The target was a bacterial response regulatory domain-containing protein.

Target sequence: MSVATIVVVEDQPDNLKLLTTLLSLKGHQVVGLPNGDRLAEVMRTQKPVPDLVLLDIQLPGRDGYAVLEELKELPERSWKVVALTAHALPEDRARATAAGFDGYITKPIDVRTFPAEVARYLQPR

Starting minibinder sequence: PSIAERRREFENRAVDLAAEFFGQRSKDPAAAARTLRELFDLLDDAAKDNDPEILIRIRRLREQLQ

Co-folded model of the target and the binder:
């Protein structure tokens, strides 16, 4: 079981703490951000380099699709970006895939399965 | 119990306490405080085994909960 560095972007403070707590219990290094404003800077400077970004699509101000476009402009892309969203319809999944998200996790999360869902995206091969 | 079994037991118990804590926070703050103390007690007890993987998880969790 490999330990990873994960960035979580979620604007609701209690939700952010829940997600980071669950992932930290699996031994991951977790950086929580309340919005996407500092995400690109964190991806450039965080050591170890993040392996995964969990990105809430429904952010106040800038939506998660705009944040994803900003990440695509970074010169290196060794990480995956997985959408977090309350929108579970098939067209919402299709939109996320078309935009370039590597995966999709619906909210509310299941505390027992969420770490395993995240771990699926940490398998590089 | 094996090392792998002790690690699973720690993870399962810690997940249960964390879920209980977040489920109680707004509804029953006194119960949430008791649950959080139980979680920190679990971490303190688990640290005594000096299992390197558990110690990493404890450190990560403490960083998040400040």
């Amino acid at each position: 079981m490999s330990v990873a560095t994960i960035v979580v972007v979620e604007d609701q403070p209690d939700n952010l703490k829940l997600l980071t707590t669950l992932l930290s219990l699996k031994g991951h290094q977790v950086v929580g951000l309340p919005n996407g404003d500092r995400l690109a800077e964190v991806m450039r400077t965080q050591k170890p380099v993040p392996d995964l970004v969990l990105l809430d699509i429904q952010l106040p101000g800038r939506d998660g699709y705009a944040v994803l476009e900003e990440l695509k402009e970074l010169p290196e892309r060794s990480w995956k970006v997985v959408a977090l969203t309350a929108h579970a319809l098939p067209e919402d999944r299709a939109r996320a895939t078309a935009a370039g998200f590597d995966g999709y996790i619906t909210k509310p999360i299941d505390v027992r399965t969420f770490p395993a869902e995240v771990a699926r995206y940490l398998q590089p091969r | 119990p094996s090392i792998a079994e002790r690690r699973r037991e720690f993870e399962n118990r810690a997940v249960d306490l964390a879920a209980e804590f977040f489920g109680q926070r707004s509804k029953d703050p006194a119960a949430a405080a008791r649950t959080l103390r139980e979680l920190f007690d679990l971490l303190d007890d688990a640290a005594k085994d000096n299992d390197p993987e558990i110690l990493i998880r404890i450190r990560r969790l403490r960083e998040q909960l400040q």

All structures and binding effects were computed, not measured.

Round 1 made the substitution Arg25Glu in helix 1 of the binder. The starting design could not be placed reliably on the target, so Arg25 had no assignable partners. The variant was predicted to bind more weakly, and the starting design remained the template, the best design so far. The variant's placement was also uncertain, leaving no contacts to explain the result.

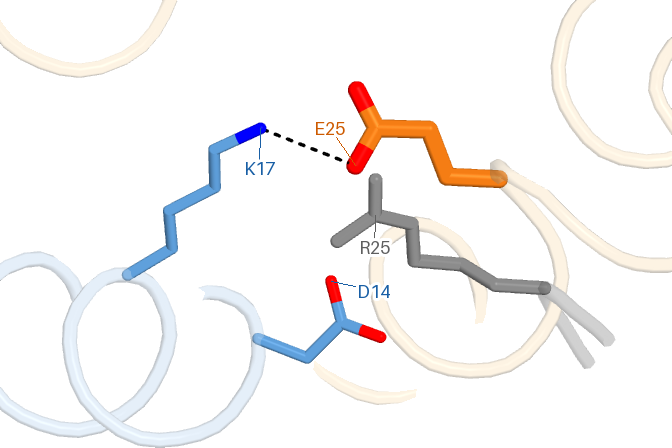
Arg25Glu near target Asp14 and Lys17, with the old side chain in gray, the new one in orange and target residues in blue. Dashes in these pictures mark polar contacts in a single prediction; a bond that most other predictions lack is treated as absent in the text.

Round 2 tried Val15Ala, also in helix 1, where the valine's contacts were likewise unknown. The predicted effect was positive, and this variant became the template. The binder now took a definite position, with Ala15 just grazing target Leu22, Leu25 and Val111. A methyl group probably let the helix settle against this hydrophobic patch where the branched valine did not fit.

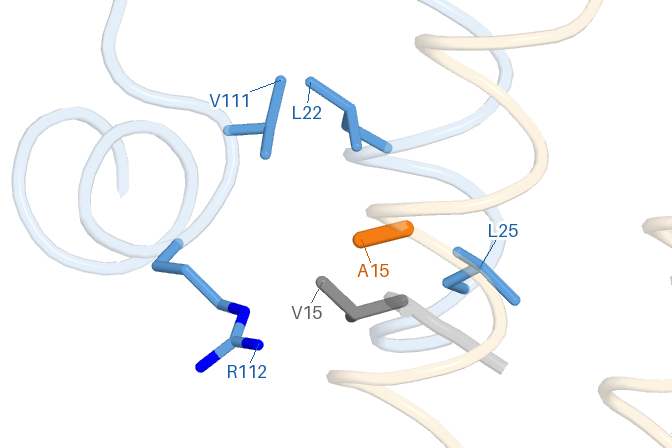
Val15Ala with target Leu22, Leu25, Val111 and Arg112.

Round 3 combined Glu11Tyr and Phe22Glu in helix 1. Glu11 had rested against target Lys26 in a salt bridge, while Phe22 had lain against target Lys17 and Leu18. The pair was predicted to bind much more weakly and was dropped. No dependable arrangement of the complex remained. Losing the salt bridge or putting a carboxylate beside a leucine could each have been responsible.

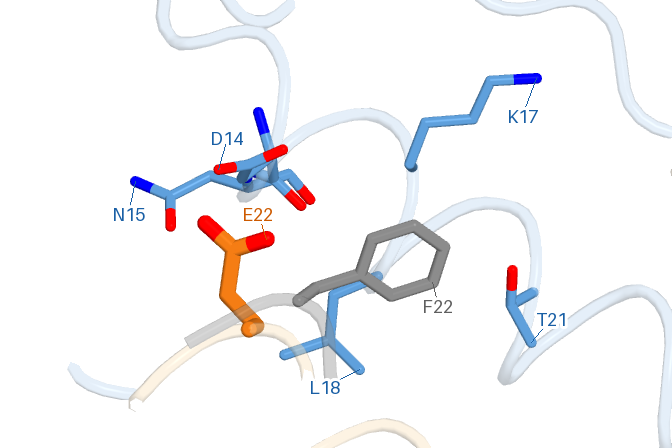
Phe22Glu, laid onto the template's pose, with target Asp14, Asn15, Lys17, Leu18 and Thr21.

Round 4 paired Arg25Leu with Leu61Pro in helix 3. Arg25 had formed a salt bridge with target Asp14, and Leu61 had packed against target Leu25. Together they were expected to hurt badly, so the template stayed as it was. The binder's position became uncertain. Proline may have distorted helix 3, and leucine could not replace the arginine's charge, but the two effects were not separated.

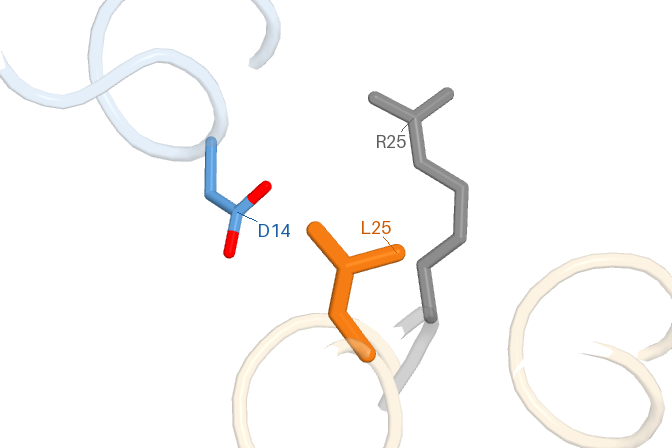
Arg25Leu with target Asp14.

Round 5 introduced Arg57Phe in helix 3. Arg57 had leaned on target Leu25 and Lys26 and hydrogen-bonded to the backbone of that leucine. The variant was predicted to bind much more tightly and became the template. Phe57 packed against target Leu25, whose nonpolar side chain plausibly suited an aromatic ring better than a charged group.

Contacts also shifted elsewhere. Binder Phe22 reached target Thr21, and new hydrogen bonds joined binder Ser26 to target Asp14 and binder Arg60 to the backbone of target Leu25. The binder lost the salt bridge from Glu11 to target Lys26, the packing of Ala14 against target Leu25 and the hydrogen bond from Gln64 to target Thr20. Some of the gain may therefore have come from the whole interface resettling.

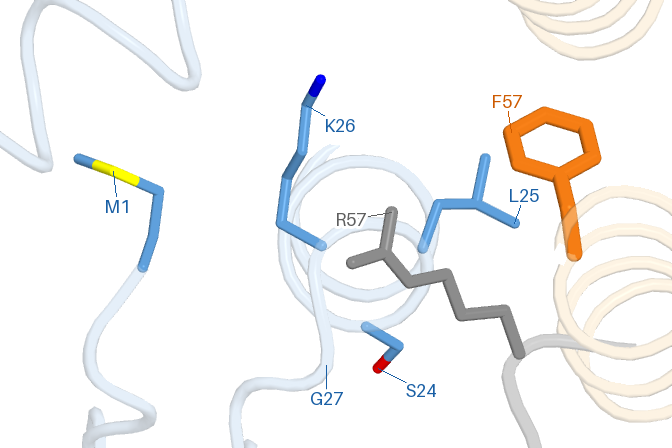
Arg57Phe with target Met1, Ser24, Leu25, Lys26 and Gly27.

Round 6 tested Phe22Arg, replacing a ring that had covered target Lys17, Leu18 and Thr21. By the model, this variant was far less likely to bind, and it was set aside. It had no reliable placement. Arginine probably gave up flat, nonpolar packing while bringing a positive charge close to the target's lysine.

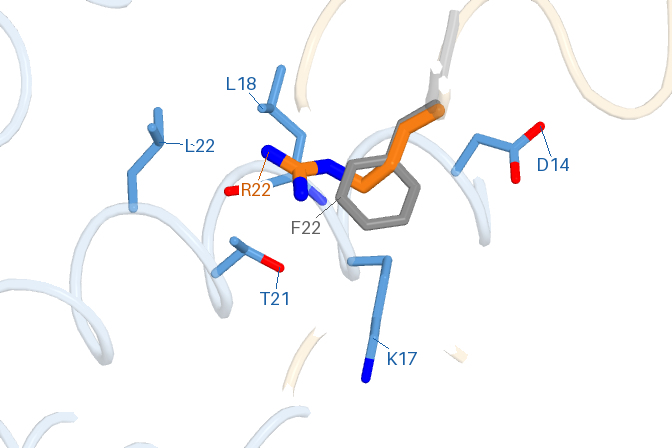
Phe22Arg, laid onto the template's pose, with target Asp14, Lys17, Leu18, Thr21 and Leu22.

Round 7 made Phe57Tyr, at the ring resting on target Leu25. Predicted binding was about the same, and the template kept Phe57. Tyr57 met the same leucine, and the salt bridge between binder Glu11 and target Lys26 returned. The ring seemed to be what mattered, with the hydroxyl tolerated but adding no clear benefit.

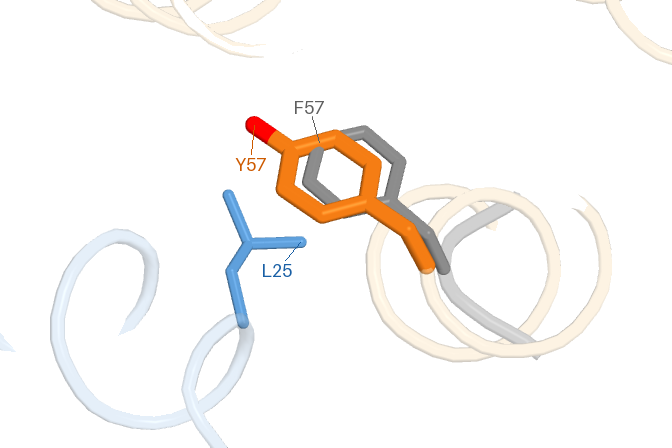
Phe57Tyr with target Leu25.

Round 8 combined Asp16Gly in helix 1 with Leu61Phe. Asp16 had made a salt bridge with target Arg112, and Leu61 had contacted target Leu25. The predicted effect was strongly negative, and neither substitution was kept. New contacts could not be assigned. Glycine removed a charge and may have loosened the helix, while phenylalanine may have crowded the interface, so either could have contributed.

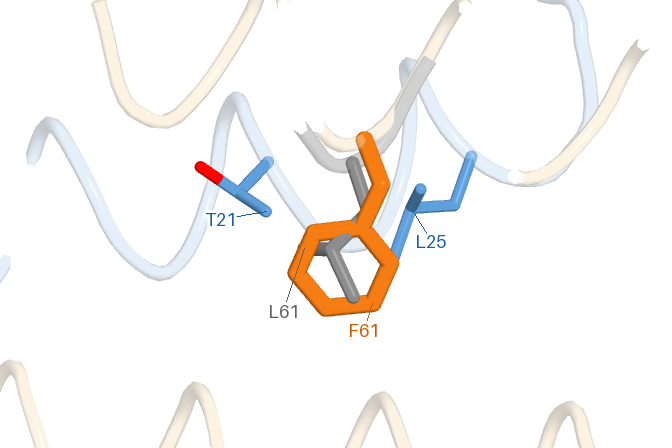
Leu61Phe with target Thr21 and Leu25.

Round 9 tried Gln64Pro near the end of helix 3. Gln64 had made a backbone hydrogen bond with target Lys17, hydrogen-bonded to target Thr21, and lain against that threonine and target Ser24. Much weaker binding was predicted, and the template was unchanged. The variant found no well-defined position. Proline lacks glutamine's hydrogen-bond donors and probably disturbed the end of the helix as well.

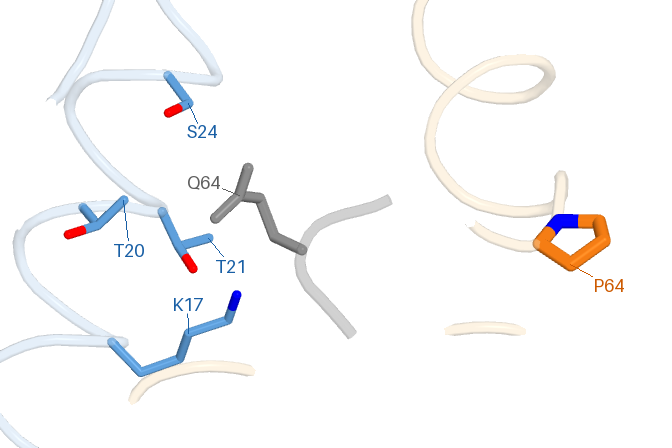
Gln64Pro, laid onto the template's pose, with target Lys17, Thr20, Thr21 and Ser24.

Round 10 tested Leu61Ile, at the binder leucine that sat against target Leu25. This was expected to hurt severely and was not carried forward. The complex was too uncertain to show why. Isoleucine matches leucine in size but branches nearer the backbone, which suggested that shape or helix preference mattered here beyond hydrophobicity.

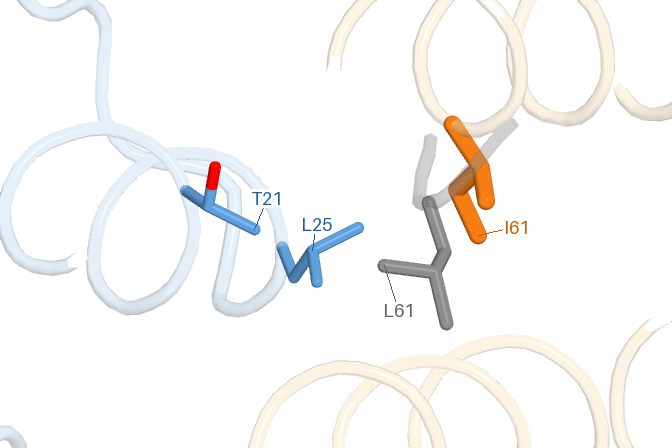
Leu61Ile with target Thr21 and Leu25.

Round 11 introduced Ala15Lys, where the alanine had only brushed target Leu22 and Val111. The model made binding far less likely, so Ala15 stayed. The binder no longer had a clear position, probably because a long, charged side chain could not be accommodated in a tight, nonpolar space.

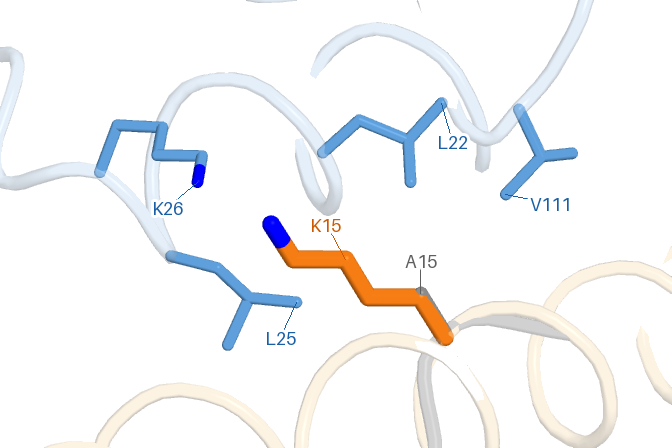
Ala15Lys, laid onto the template's pose, with target Leu22, Leu25, Lys26 and Val111.

Round 12 made Leu61Trp, again changing a partner of target Leu25. The variant was predicted to bind far more weakly and was discarded. Its contacts could not be resolved. The indole was probably too bulky, and together with the isoleucine result this pointed to a site closely fitted to leucine.

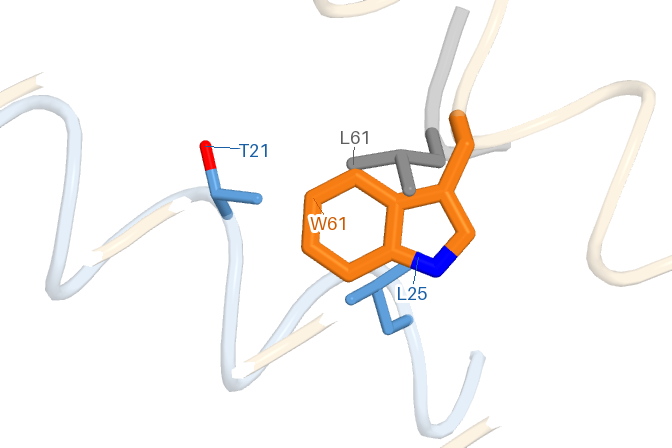
Leu61Trp, laid onto the template's pose, with target Thr21 and Leu25.

Round 13 tried Ala19Ile in helix 1, where the alanine had nestled against target Leu18. The predicted effect was large and negative, and the template retained Ala19. No trustworthy placement emerged. Position 19 lies one turn from position 15 on the same face of the binder helix, and a larger, branched side chain may have held that face off the target.

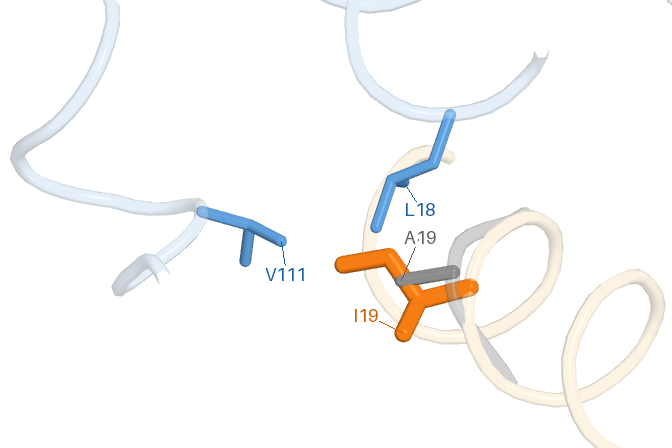
Ala19Ile with target Leu18 and Val111.

Round 14 tested Ala15Trp, at the alanine in light contact with target Leu22 and Val111. Binding was expected to suffer greatly, and the substitution was dropped. The variant could not be positioned with any certainty. Valine, lysine and tryptophan had all fared worse than alanine despite their different chemistry, making size the simplest explanation.

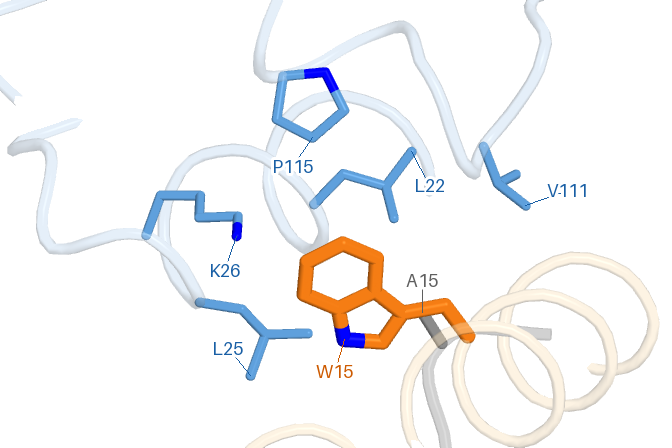
Ala15Trp with target Leu22, Leu25, Lys26, Val111 and Pro115.

Round 15 paired Arg25Tyr with Gln64Ser. Arg25 had held the salt bridge to target Asp14, and Gln64 had contacted target Lys17, Thr21 and Ser24. By the model, the pair was much less likely to bind, and the template stood. The variant's contacts were undetermined. Tyrosine could not supply the positive charge and serine may have been too short to reach glutamine's partners, but neither could be blamed alone.

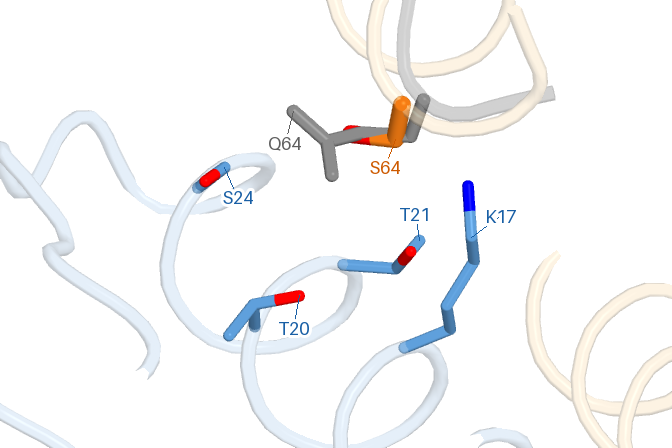
Gln64Ser with target Lys17, Thr20, Thr21 and Ser24.

Round 16 combined Asp16Glu and Phe22Tyr. Asp16 had paired with target Arg112, and Phe22 had packed against target Lys17, Leu18 and Thr21. The variant was predicted to bind more tightly and became the template. Glu16 kept the salt bridge, while Tyr22 kept the ring's packing and added a hydrogen bond to target Thr21. That bond may have helped, as may glutamate's longer reach and greater helix preference, but neither substitution was tested alone.

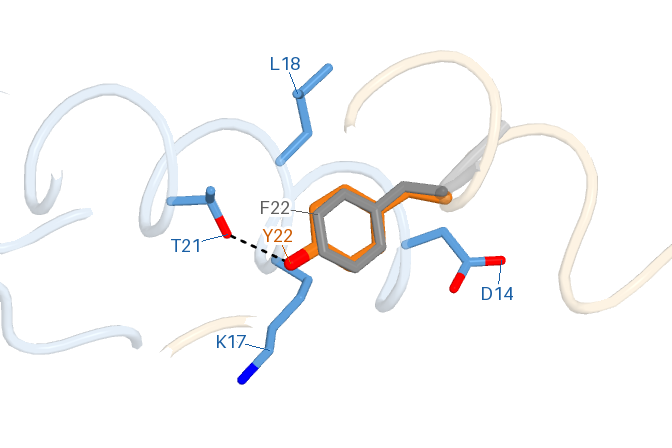
Phe22Tyr with target Asp14, Lys17, Leu18 and Thr21.

The best design overall carried Val15Ala, Asp16Glu, Phe22Tyr and Arg57Phe. It had a confidently modelled interface and was predicted to bind far more tightly than the starting design.

Final sequence: PSIAERRREFENRAAELAAEFYGQRSKDPAAAARTLRELFDLLDDAAKDNDPEILIFIRRLREQLQ

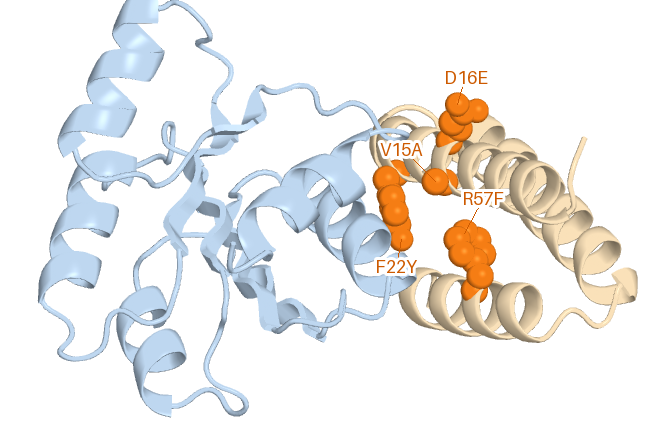
The final complex, with the target in pale blue, the binder in pale orange and the side chains that differ from the start as orange spheres.

The predictions favored a binder that covered the target's Leu18 and Leu25 with closely fitted nonpolar groups. On binder helix 1, that meant small alanines at positions 15 and 19 and an aromatic ring at 22, where tyrosine could also hydrogen-bond to target Thr21. On helix 3, it meant phenylalanine or tyrosine at 57 and leucine at 61, both against target Leu25.

Polar contacts surrounded this core in the favored design, although their separate contributions were less certain. Binder Asn12 and the acidic Glu16 met target Arg112, binder Arg25 and Ser26 engaged target Asp14, binder Arg60 bonded to the backbone of target Leu25, and binder Gln64 contacted target Lys17, Thr21 and Ser24. The predictions argued against larger side chains at binder positions 15 and 19, charge at 22, isoleucine or bulky rings at 61, and proline in helix 3. Every variant that replaced Arg25 was also predicted to bind more weakly.